User: The target is a KTSC domain-containing protein from Bacteroidota, possibly just one domain of it, and the binder is an antibody Fv.

Target: METSPTFEIILSDITMVVTSHIVANDEVFRIEFSDKRPALVVHEALGGNRPFWTSIPQGRQKEAEFFGARIAEYLKNK

Starting design: VH: QVQLQESGPGLVQPSQSLSITCTVSGFSLSLHDIHWVRQSPGKGLEWLGVIFFAGNTYYNAAFISRLSISKDNSKSQVFFKMNSLQTNDTAIYFCVRLNEGGGYFDYWGQGTLVTVSA VL: DVLMTQTPLSLPVSLGDQASISCRSSQTLLDIFGDNSLEWYLQKPGQSPKLLIYKASNRFSGVPDRFSGSGSGTDFTLKISRVEAADLGVYYCFQRLGRTLTFGGGTKLEIK

Modelled complex:
Amino acid sequence: METSPTFEIILSDITMVVTSHIVANDEVFRIEFSDKRPALVVHEALGGNRPFWTSIPQGRQKEAEFFGARIAEYLKNK
Amino acid sequence: QVQLQESGPGLVQPSQSLSITCTVSGFSLSLHDIHWVRQSPGKGLEWLGVIFFAGNTYYNAAFISRLSISKDNSKSQVFFKMNSLQTNDTAIYFCVRLNEGGGYFDYWGQGTLVTVSA
Amino acid sequence: DVLMTQTPLSLPVSLGDQASISCRSSQTLLDIFGDNSLEWYLQKPGQSPKLLIYKASNRFSGVPDRFSGSGSGTDFTLKISRVEAADLGVYYCFQRLGRTLTFGGGTKLEIK
């Protein structure tokens, strides 16, 4: 398995270890958490006319929106 | 105590629009996603789309051109609208809650039958 | 979209028989965690669907152990070891790994 780009985002109470992957020409982000909650895969999907963060598989939407926003901010400021 | 209940028109003529209201109780729409599924003799269960807790929507590609889902959190209501109905849109329409964290459909409405007939 | 194909469409049985239902997906249902995003629902006459199996093989709480799910990737099977009258109805497989969530076409389990 090739090493994909990995970065850390440090929040006040947890650290996110984020790895970028390409799946079917779509960039997705795998997140591992320091507080041992289950790993999460998120991506930006297009809902109607604007993007939003969602999880793969669907079902962890609150986490996807919260942690996806942190990834977006990290990437914008990099 | 969690309940979902659909209210729809029953009978719709071809080319008309369908509006269904899903009223929920026992949980907050601001914290849960609501999916729409229909059931017809020809196609069984079909997923139509979702409105997420924060208000974003995502639709089955086959329906995106004619489907609109919206909600009013303060009224505990989700609104389903589908345009340009044809006879093959005759189905039972369900609003359904996706279990947060578990990722499965845990509570279904009773369903409302919509018949599209000239 | 991920196409879900169930066979058979109708499965007549006698009470006490074993029943076996197949579901095949057009794309792998293994997610990047190695879990199969495949569920089985039973809809009894006049009722809404109820979850039986999640992640291809895990029984949901309260589901009898005569129900078992197996398979991985694109080929999945639901087995009922001793069919009871309460098991009659339509069985659906379901996936939510794809962008559009899709059900199989259903298998009606009925008395012959």
């Amino acid at each position: 398995m090739e090493t994909s780009p990995t970065f850390e985002i440090i929040l006040s109470d947890i650290t996110m270890v984020v790895t970028s992957h390409i799946v079917a020409n779509d960039e997705v982000f795998r997140i591992e958490f320091s507080d041992k909650r289950p790993a999460l895969v998120v991506h930006e999907a297009l809902g109607g006319n604007r993007p939003f963060w969602t999880s793969i598989p669907q079902g962890r939407q609150k986490e996807a929106e919260f942690f996806g926003a942190r990834i977006a901010e990290y990437l914008k400021n990099k | 105590q969690v309940q979902l209940q659909e209210s729809g028109p029953g009978l719709v003529q071809p080319s008309q629009s369908l509006s269904i209201t899903c009223t929920v109780s026992g949980f907050s729409l601001s914290l849960h996603d609501i999916h729409w599924v229909r059931q017809s003799p020809g196609k069984g269960l079909e997923w139509l789309g979702v409105i997420f807790f924060a208000g974003n929507t995502y639709y089955n590609a086959a329906f995106i051109s004619r489907l609109s889902i919206s909600k009013d959190n303060s009224k505990s209501q989700v609104f389903f609208k589908m345009n340009s109905l044809q006879t093959n849109d005759t189905a039972i329409y369900f609003c359904v809650r996706l279990n947060e964290g578990g990722g499965y459909f845990d509570y279904w409405g009773q369903g409302t039958l919509v018949t599209v007939s000239a | 979209d991920v196409l879900m194909t169930q066979t058979p469409l109708s499965l007549p049985v006698s009470l006490g028989d074993q029943a076996s239902i197949s579901c095949r997906s057009s794309q792998t249902l293994l997610d990047i965690f190695g879990d199969n995003s495949l569920e089985w629902y039973l809809q009894k006459p006049g009722q809404s669907p109820k979850l039986l199996i999640y992640k291809a093989s895990n029984r949901f709480s309260g589901v009898p152990d005569r129900f078992s799910g197996s398979g991985s990737g694109t080929d999945f099977t639901l087995k009922i070891s001793r069919v009871e009258a309460a098991d009659l109805g339509v069985y659906y497989c379901f996936q939510r790994l794809g962008r559009t969530l899709t059900f199989g076409g259903g298998t009606k389990l009925e008395i012959k």

Where does the antibody sit?

Reply: It covers a face of strands bearing the target's Asp26, Arg30, Val41 and Phe52, the loop from Pro57 to Gly59, and a helix carrying Gln61, Lys62 and Glu65. Every effect here rests on a model's assessment of a predicted interface, so structures and outcomes alike are computed, not measured.

Antibody residues are marked HC or LC, for heavy or light chain, and are numbered sequentially along each chain. Each candidate is compared with the baseline, the best design so far.

User: What does LC Ile32 to Leu do?

Reply: It is predicted to improve binding, and becomes the baseline. In CDR-L1, isoleucine rests against the target's Arg30 and Val41, whereas leucine keeps Val41 and trades Arg30 for Val23. Moving the branch outward may fit this hydrophobic patch better. A backbone hydrogen bond also appears between HC Thr57 and target Gly48.

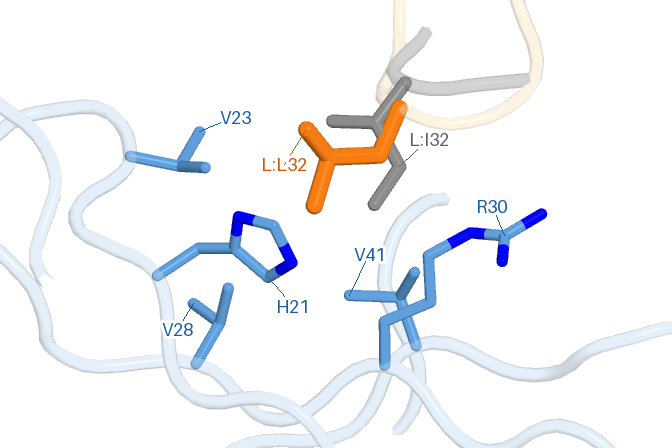
LC Ile32 to Leu, with the old side chain in gray, the new one in orange, and target residues including Val23, Arg30 and Val41 in blue. Throughout, dashed lines are the polar contacts of just the one model drawn; a bond that most other predictions lack is treated as absent in the text.

User: What about HC Gly101 to Leu?

Reply: This candidate is less likely to bind, by the model. The CDR-H3 glycine makes a backbone-to-backbone hydrogen bond with target Gly59. A bulky side chain might obstruct that approach, but the leucine version has no reliable placement to confirm it.

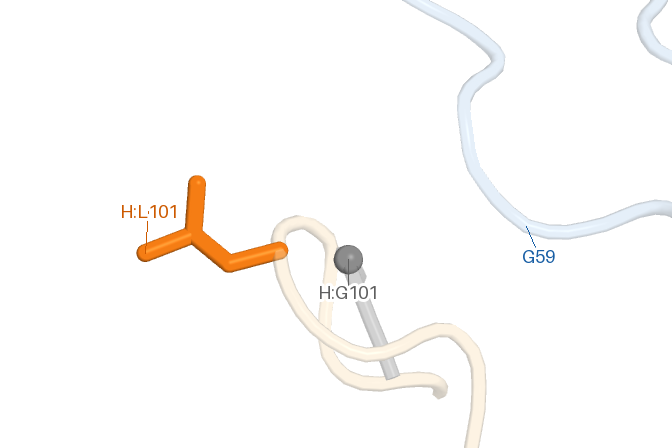
HC Gly101 to Leu, beside target Gly59.

User: And HC Phe53 to Asp?

Reply: The swap is expected to reduce affinity. This CDR-H2 ring lies along the target helix, against Gln61, Lys62 and Glu65. The new complex is uncertain, though aspartate plausibly sacrifices that broad contact and brings a negative charge near Glu65.

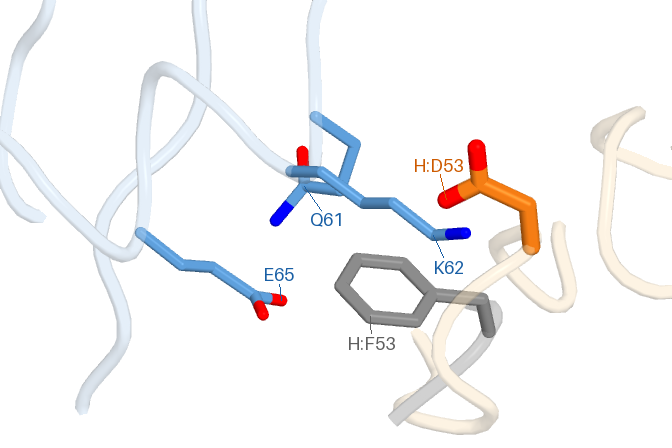
HC Phe53 to Asp, with target Gln61, Lys62 and Glu65.

User: How does HC Gly103 to His fare?

Reply: It is predicted to impair binding severely. This CDR-H3 glycine only grazes the target's Gln58 and Gly59, and the histidine candidate cannot be placed with confidence. Such light contact does not explain so large an effect.

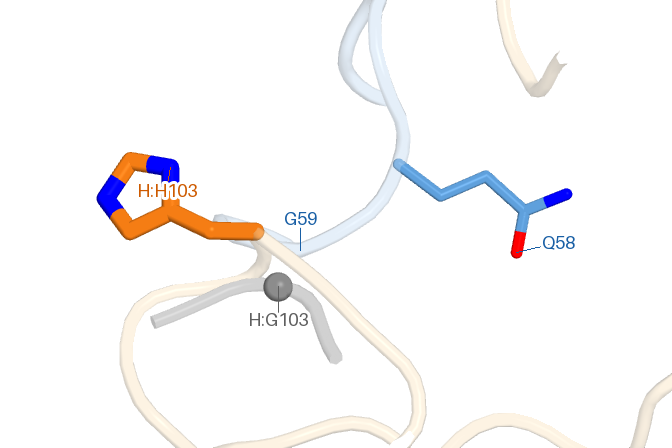
HC Gly103 to His, near target Gln58 and Gly59.

User: What happens with HC Glu100 to Leu?

Reply: Expected affinity falls sharply. In the baseline, this CDR-H3 glutamate hydrogen-bonds to the backbone of target Gln61 and Lys62. A leucine side chain cannot accept such bonds, a likely cause, although there is no dependable structure to check.

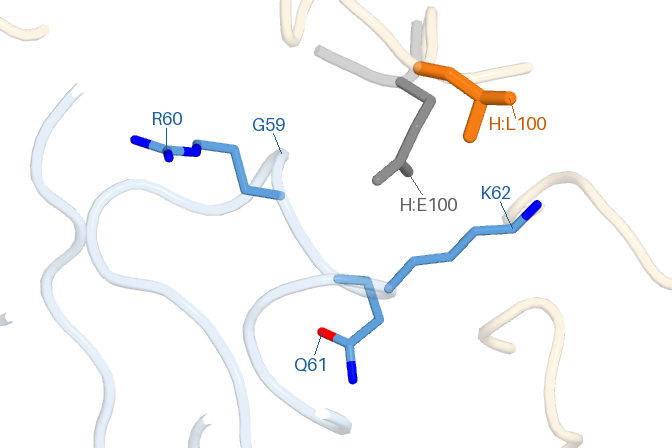
HC Glu100 to Leu, with the target stretch from Gly59 to Lys62.

User: And HC Gly103 to Ser?

Reply: By the model, it is far less likely to bind. Glycine's faint contact with target Gln58 and Gly59 again gives way to an uncertain complex. Since even serine is costly, the loop may need glycine's tiny size or its unusual backbone freedom.

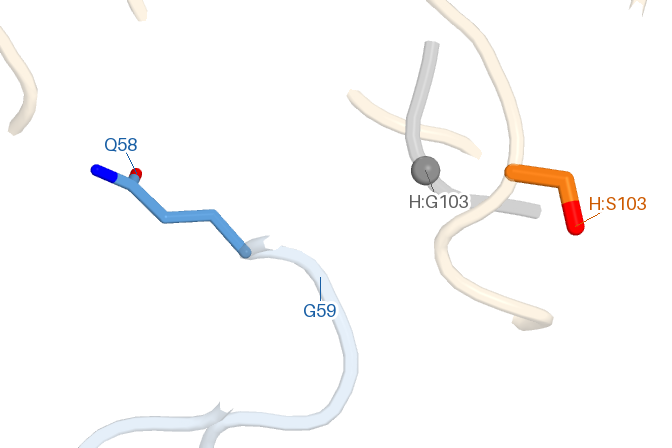
HC Gly103 to Ser, near target Gln58 and Gly59.

User: What does LC Leu97 to Tyr do?

Reply: It is predicted to impair binding. The CDR-L3 leucine brushes the target's Ile56 and Pro57, and no trustworthy arrangement emerges with tyrosine. The ring may be too large, but the contacts leave the cause open.

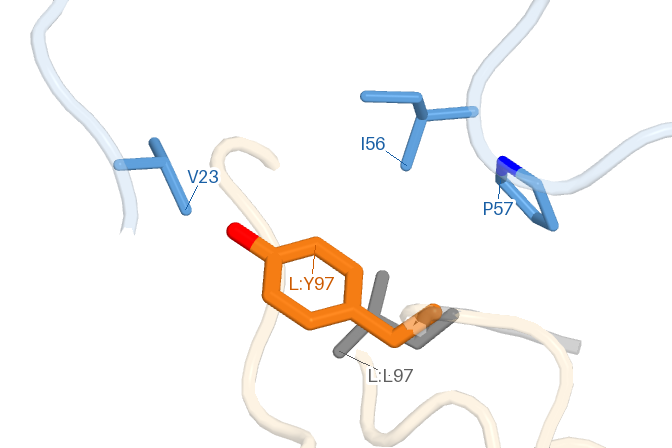
LC Leu97 to Tyr, with target Val23, Ile56 and Pro57.

User: How about HC Phe52 to Tyr?

Reply: This swap is expected to enhance affinity greatly, and joins LC Leu32 in the baseline. The CDR-H2 ring keeps its contacts with the target's own Phe52 and Gln61, and now also meets Thr54 and hydrogen-bonds to Gln58. The added hydroxyl seems to find a partner without costing any aromatic packing.

Elsewhere, LC Arg96 gains a backbone hydrogen bond with target Gln58, LC Leu97 settles against target Ile56, and LC Arg99 against target His43. The bond between HC Thr57 and target Gly48 disappears.

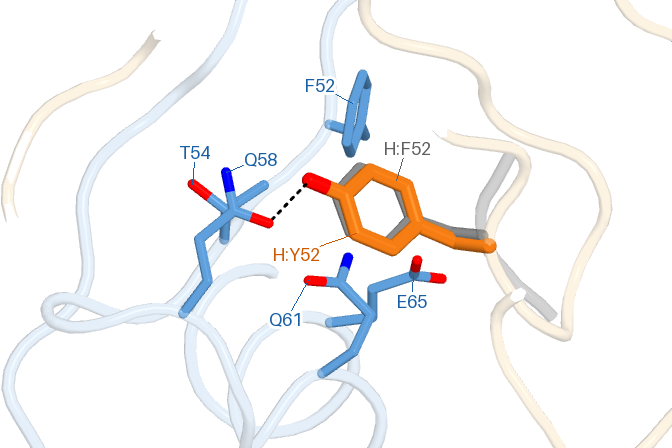
HC Phe52 to Tyr, among target Phe52, Thr54, Gln58 and Gln61.

User: What comes of LC Arg99 to Phe?

Reply: The model makes this candidate much less likely to bind. The CDR-L3 arginine forms a salt bridge with target Asp26 and hydrogen-bonds to His43 and the backbone of Glu44. Phenylalanine touches target His43, Ala45 and Thr54 and keeps the backbone bond to Gln58, but that packing apparently cannot replace the charged network. HC Tyr52 also loses its hydrogen bond to target Gln58.

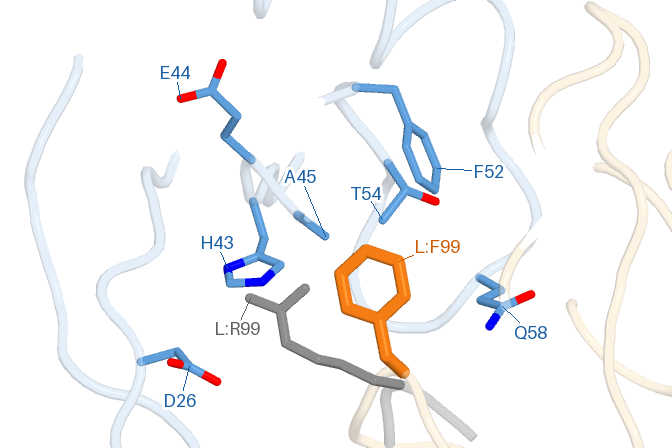
LC Arg99 to Phe, with target Asp26, His43, Glu44, Ala45 and Thr54.

User: And HC Phe53 to Tyr?

Reply: It is predicted to impair binding badly. The ring still lies on target Gln61, Lys62 and Glu65, and even adds a hydrogen bond to Glu65. However, HC Asp33 loses its packing with target Gln61, LC Leu97 its packing with target Ile56, and LC Arg99 its hydrogen bond to target His43. Accommodating the hydroxyl may shift the wider interface, costing more than the new bond returns.

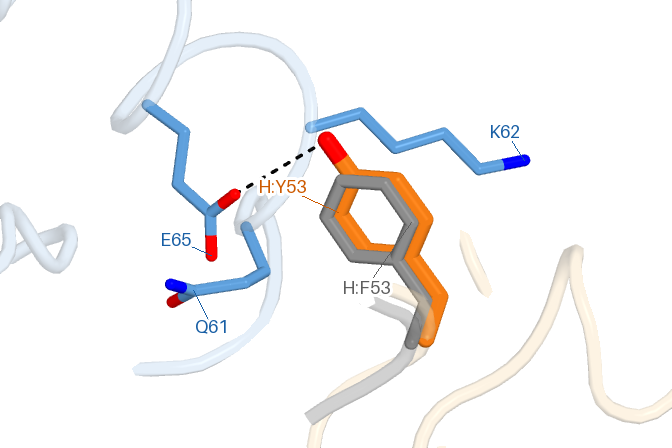
HC Phe53 to Tyr, beside target Gln61, Lys62 and Glu65.

User: What about HC Asn56 to Asp?

Reply: Affinity is expected to drop. The CDR-H2 asparagine rests on target Phe52 and hydrogen-bonds to Glu65. Aspartate keeps the packing and gains a salt bridge with target Arg50, but puts a negative charge beside Glu65. Repulsion in place of a hydrogen bond probably outweighs the gain.

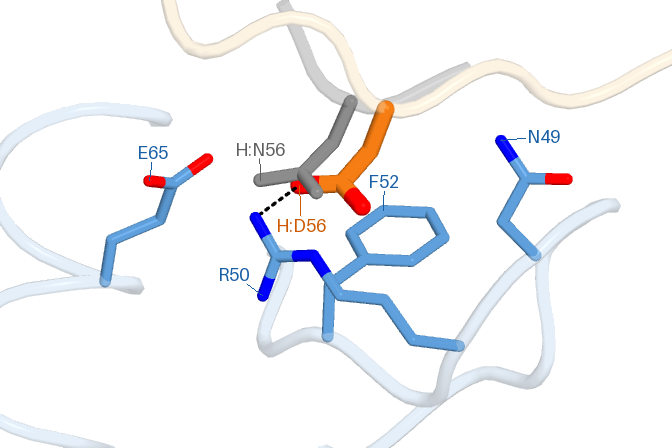
HC Asn56 to Asp, with target Arg50, Phe52 and Glu65.

User: How does HC Leu31 to Gly fare?

Reply: Predicted binding is essentially unchanged, so the baseline keeps leucine. This CDR-H1 position loses its packing against target Lys62 but retains its backbone hydrogen bond to that residue, suggesting that the side chain contributes little.

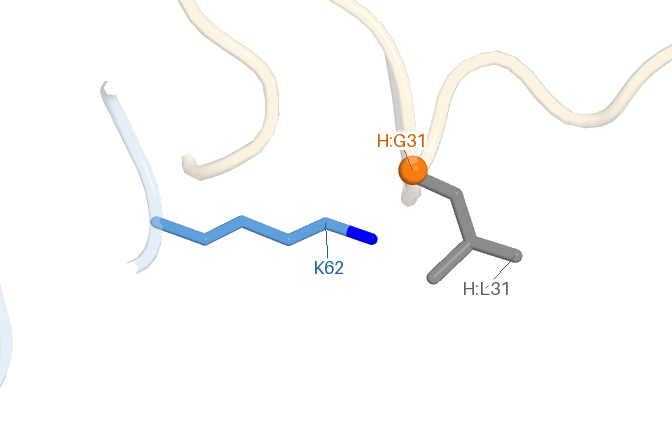
HC Leu31 to Gly, beside target Lys62.

User: And LC Leu32 to Ser?

Reply: The swap is expected to reduce affinity substantially. In the current baseline, leucine sits against target His21 and Val41. Serine keeps the backbone bond to target Arg30 and bonds to it through the side chain too, but gives up that packing. Nonpolar bulk seems to matter more here. Other contacts also shift: HC Glu100 gains a salt bridge with target Lys62, while LC Arg99 loses its bond to the backbone of target Glu44.

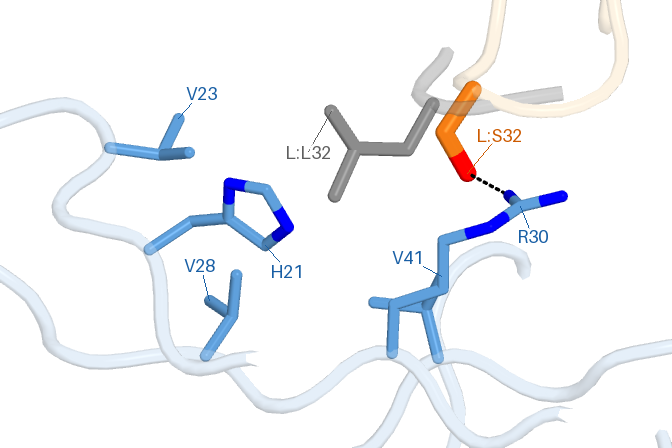
LC Leu32 to Ser, with target His21, Arg30 and Val41.

User: What does HC Gly103 to Ser do on this baseline?

Reply: Again, the candidate is far less likely to bind, by the model. Glycine still just skims target Gln58 and Gly59, and serine leaves the placement unresolved. Having HC Tyr52 does not appear to relax the need for glycine.

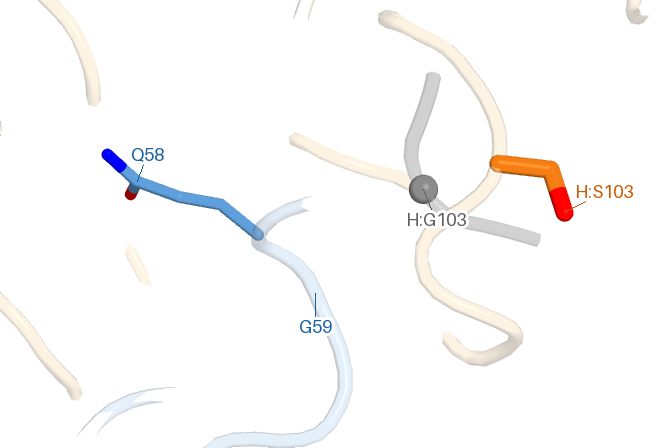
HC Gly103 to Ser, beside target Gln58 and Gly59.

User: What about HC Thr57 to Ser?

Reply: It is predicted to impair binding. Either residue at this CDR-H2 position makes only glancing contact with target Gly47 and Phe52, so local contacts offer no explanation. The effect may be indirect, as HC Tyr52 shifts its packing from target Thr54 to Gln58.

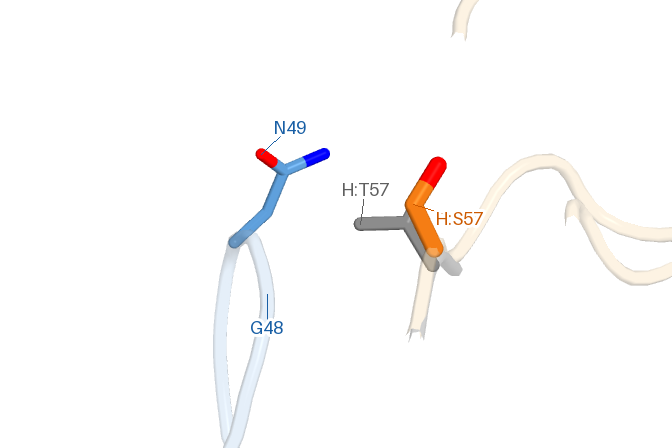
HC Thr57 to Ser, near target Gly48 and Asn49.

User: And HC Ala54 to Ser?

Reply: This candidate is more likely to bind, by the model, and becomes the baseline. The CDR-H2 alanine scarcely reaches target Glu65, whereas serine hydrogen-bonds to it. A small donor suits that carboxylate and plausibly explains the gain, even though HC Asp33 loses its packing with target Gln61.

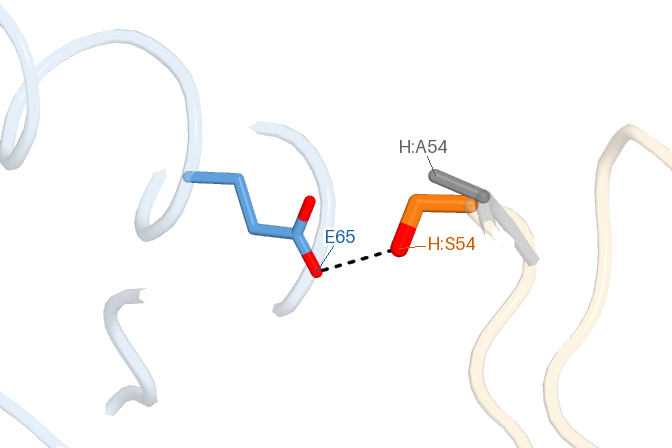
HC Ala54 to Ser, beside target Glu65.

User: Which design comes out best overall?

Reply: The one combining LC Ile32 to Leu, HC Phe52 to Tyr and HC Ala54 to Ser, which is predicted to bind far better than the start.

Final design: VH: QVQLQESGPGLVQPSQSLSITCTVSGFSLSLHDIHWVRQSPGKGLEWLGVIYFSGNTYYNAAFISRLSISKDNSKSQVFFKMNSLQTNDTAIYFCVRLNEGGGYFDYWGQGTLVTVSA VL: DVLMTQTPLSLPVSLGDQASISCRSSQTLLDLFGDNSLEWYLQKPGQSPKLLIYKASNRFSGVPDRFSGSGSGTDFTLKISRVEAADLGVYYCFQRLGRTLTFGGGTKLEIK

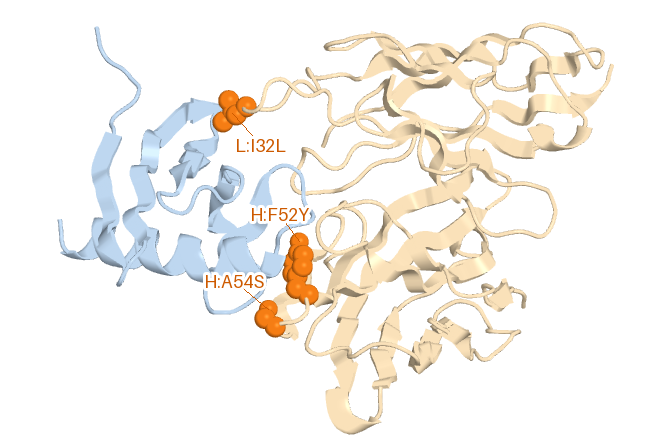
The whole final complex, with the target in pale blue, the binder in pale orange, and the side chains that differ from the start as orange spheres.

User: So what does this target want from a binder?

Reply: On the strands, the predictions favor hydrophobic packing around target Val41 from LC Leu32, alongside the unvaried LC Phe33, and a positive LC Arg99 facing target Asp26. At the target's Gln58, they favor the ring and hydroxyl of HC Tyr52, with LC Arg96 bonding to the same loop. Along the helix, they favor a plain aromatic ring at HC Phe53, an acidic HC Glu100 by target Lys62, and neutral donors at HC Ser54 and HC Asn56 for target Glu65.

They also favor keeping HC Gly101, HC Gly103, HC Thr57 and LC Leu97, while the side chain of HC Leu31 looks dispensable. They disfavor negative charge near target Glu65, and new polar bonds that come at the expense of existing packing.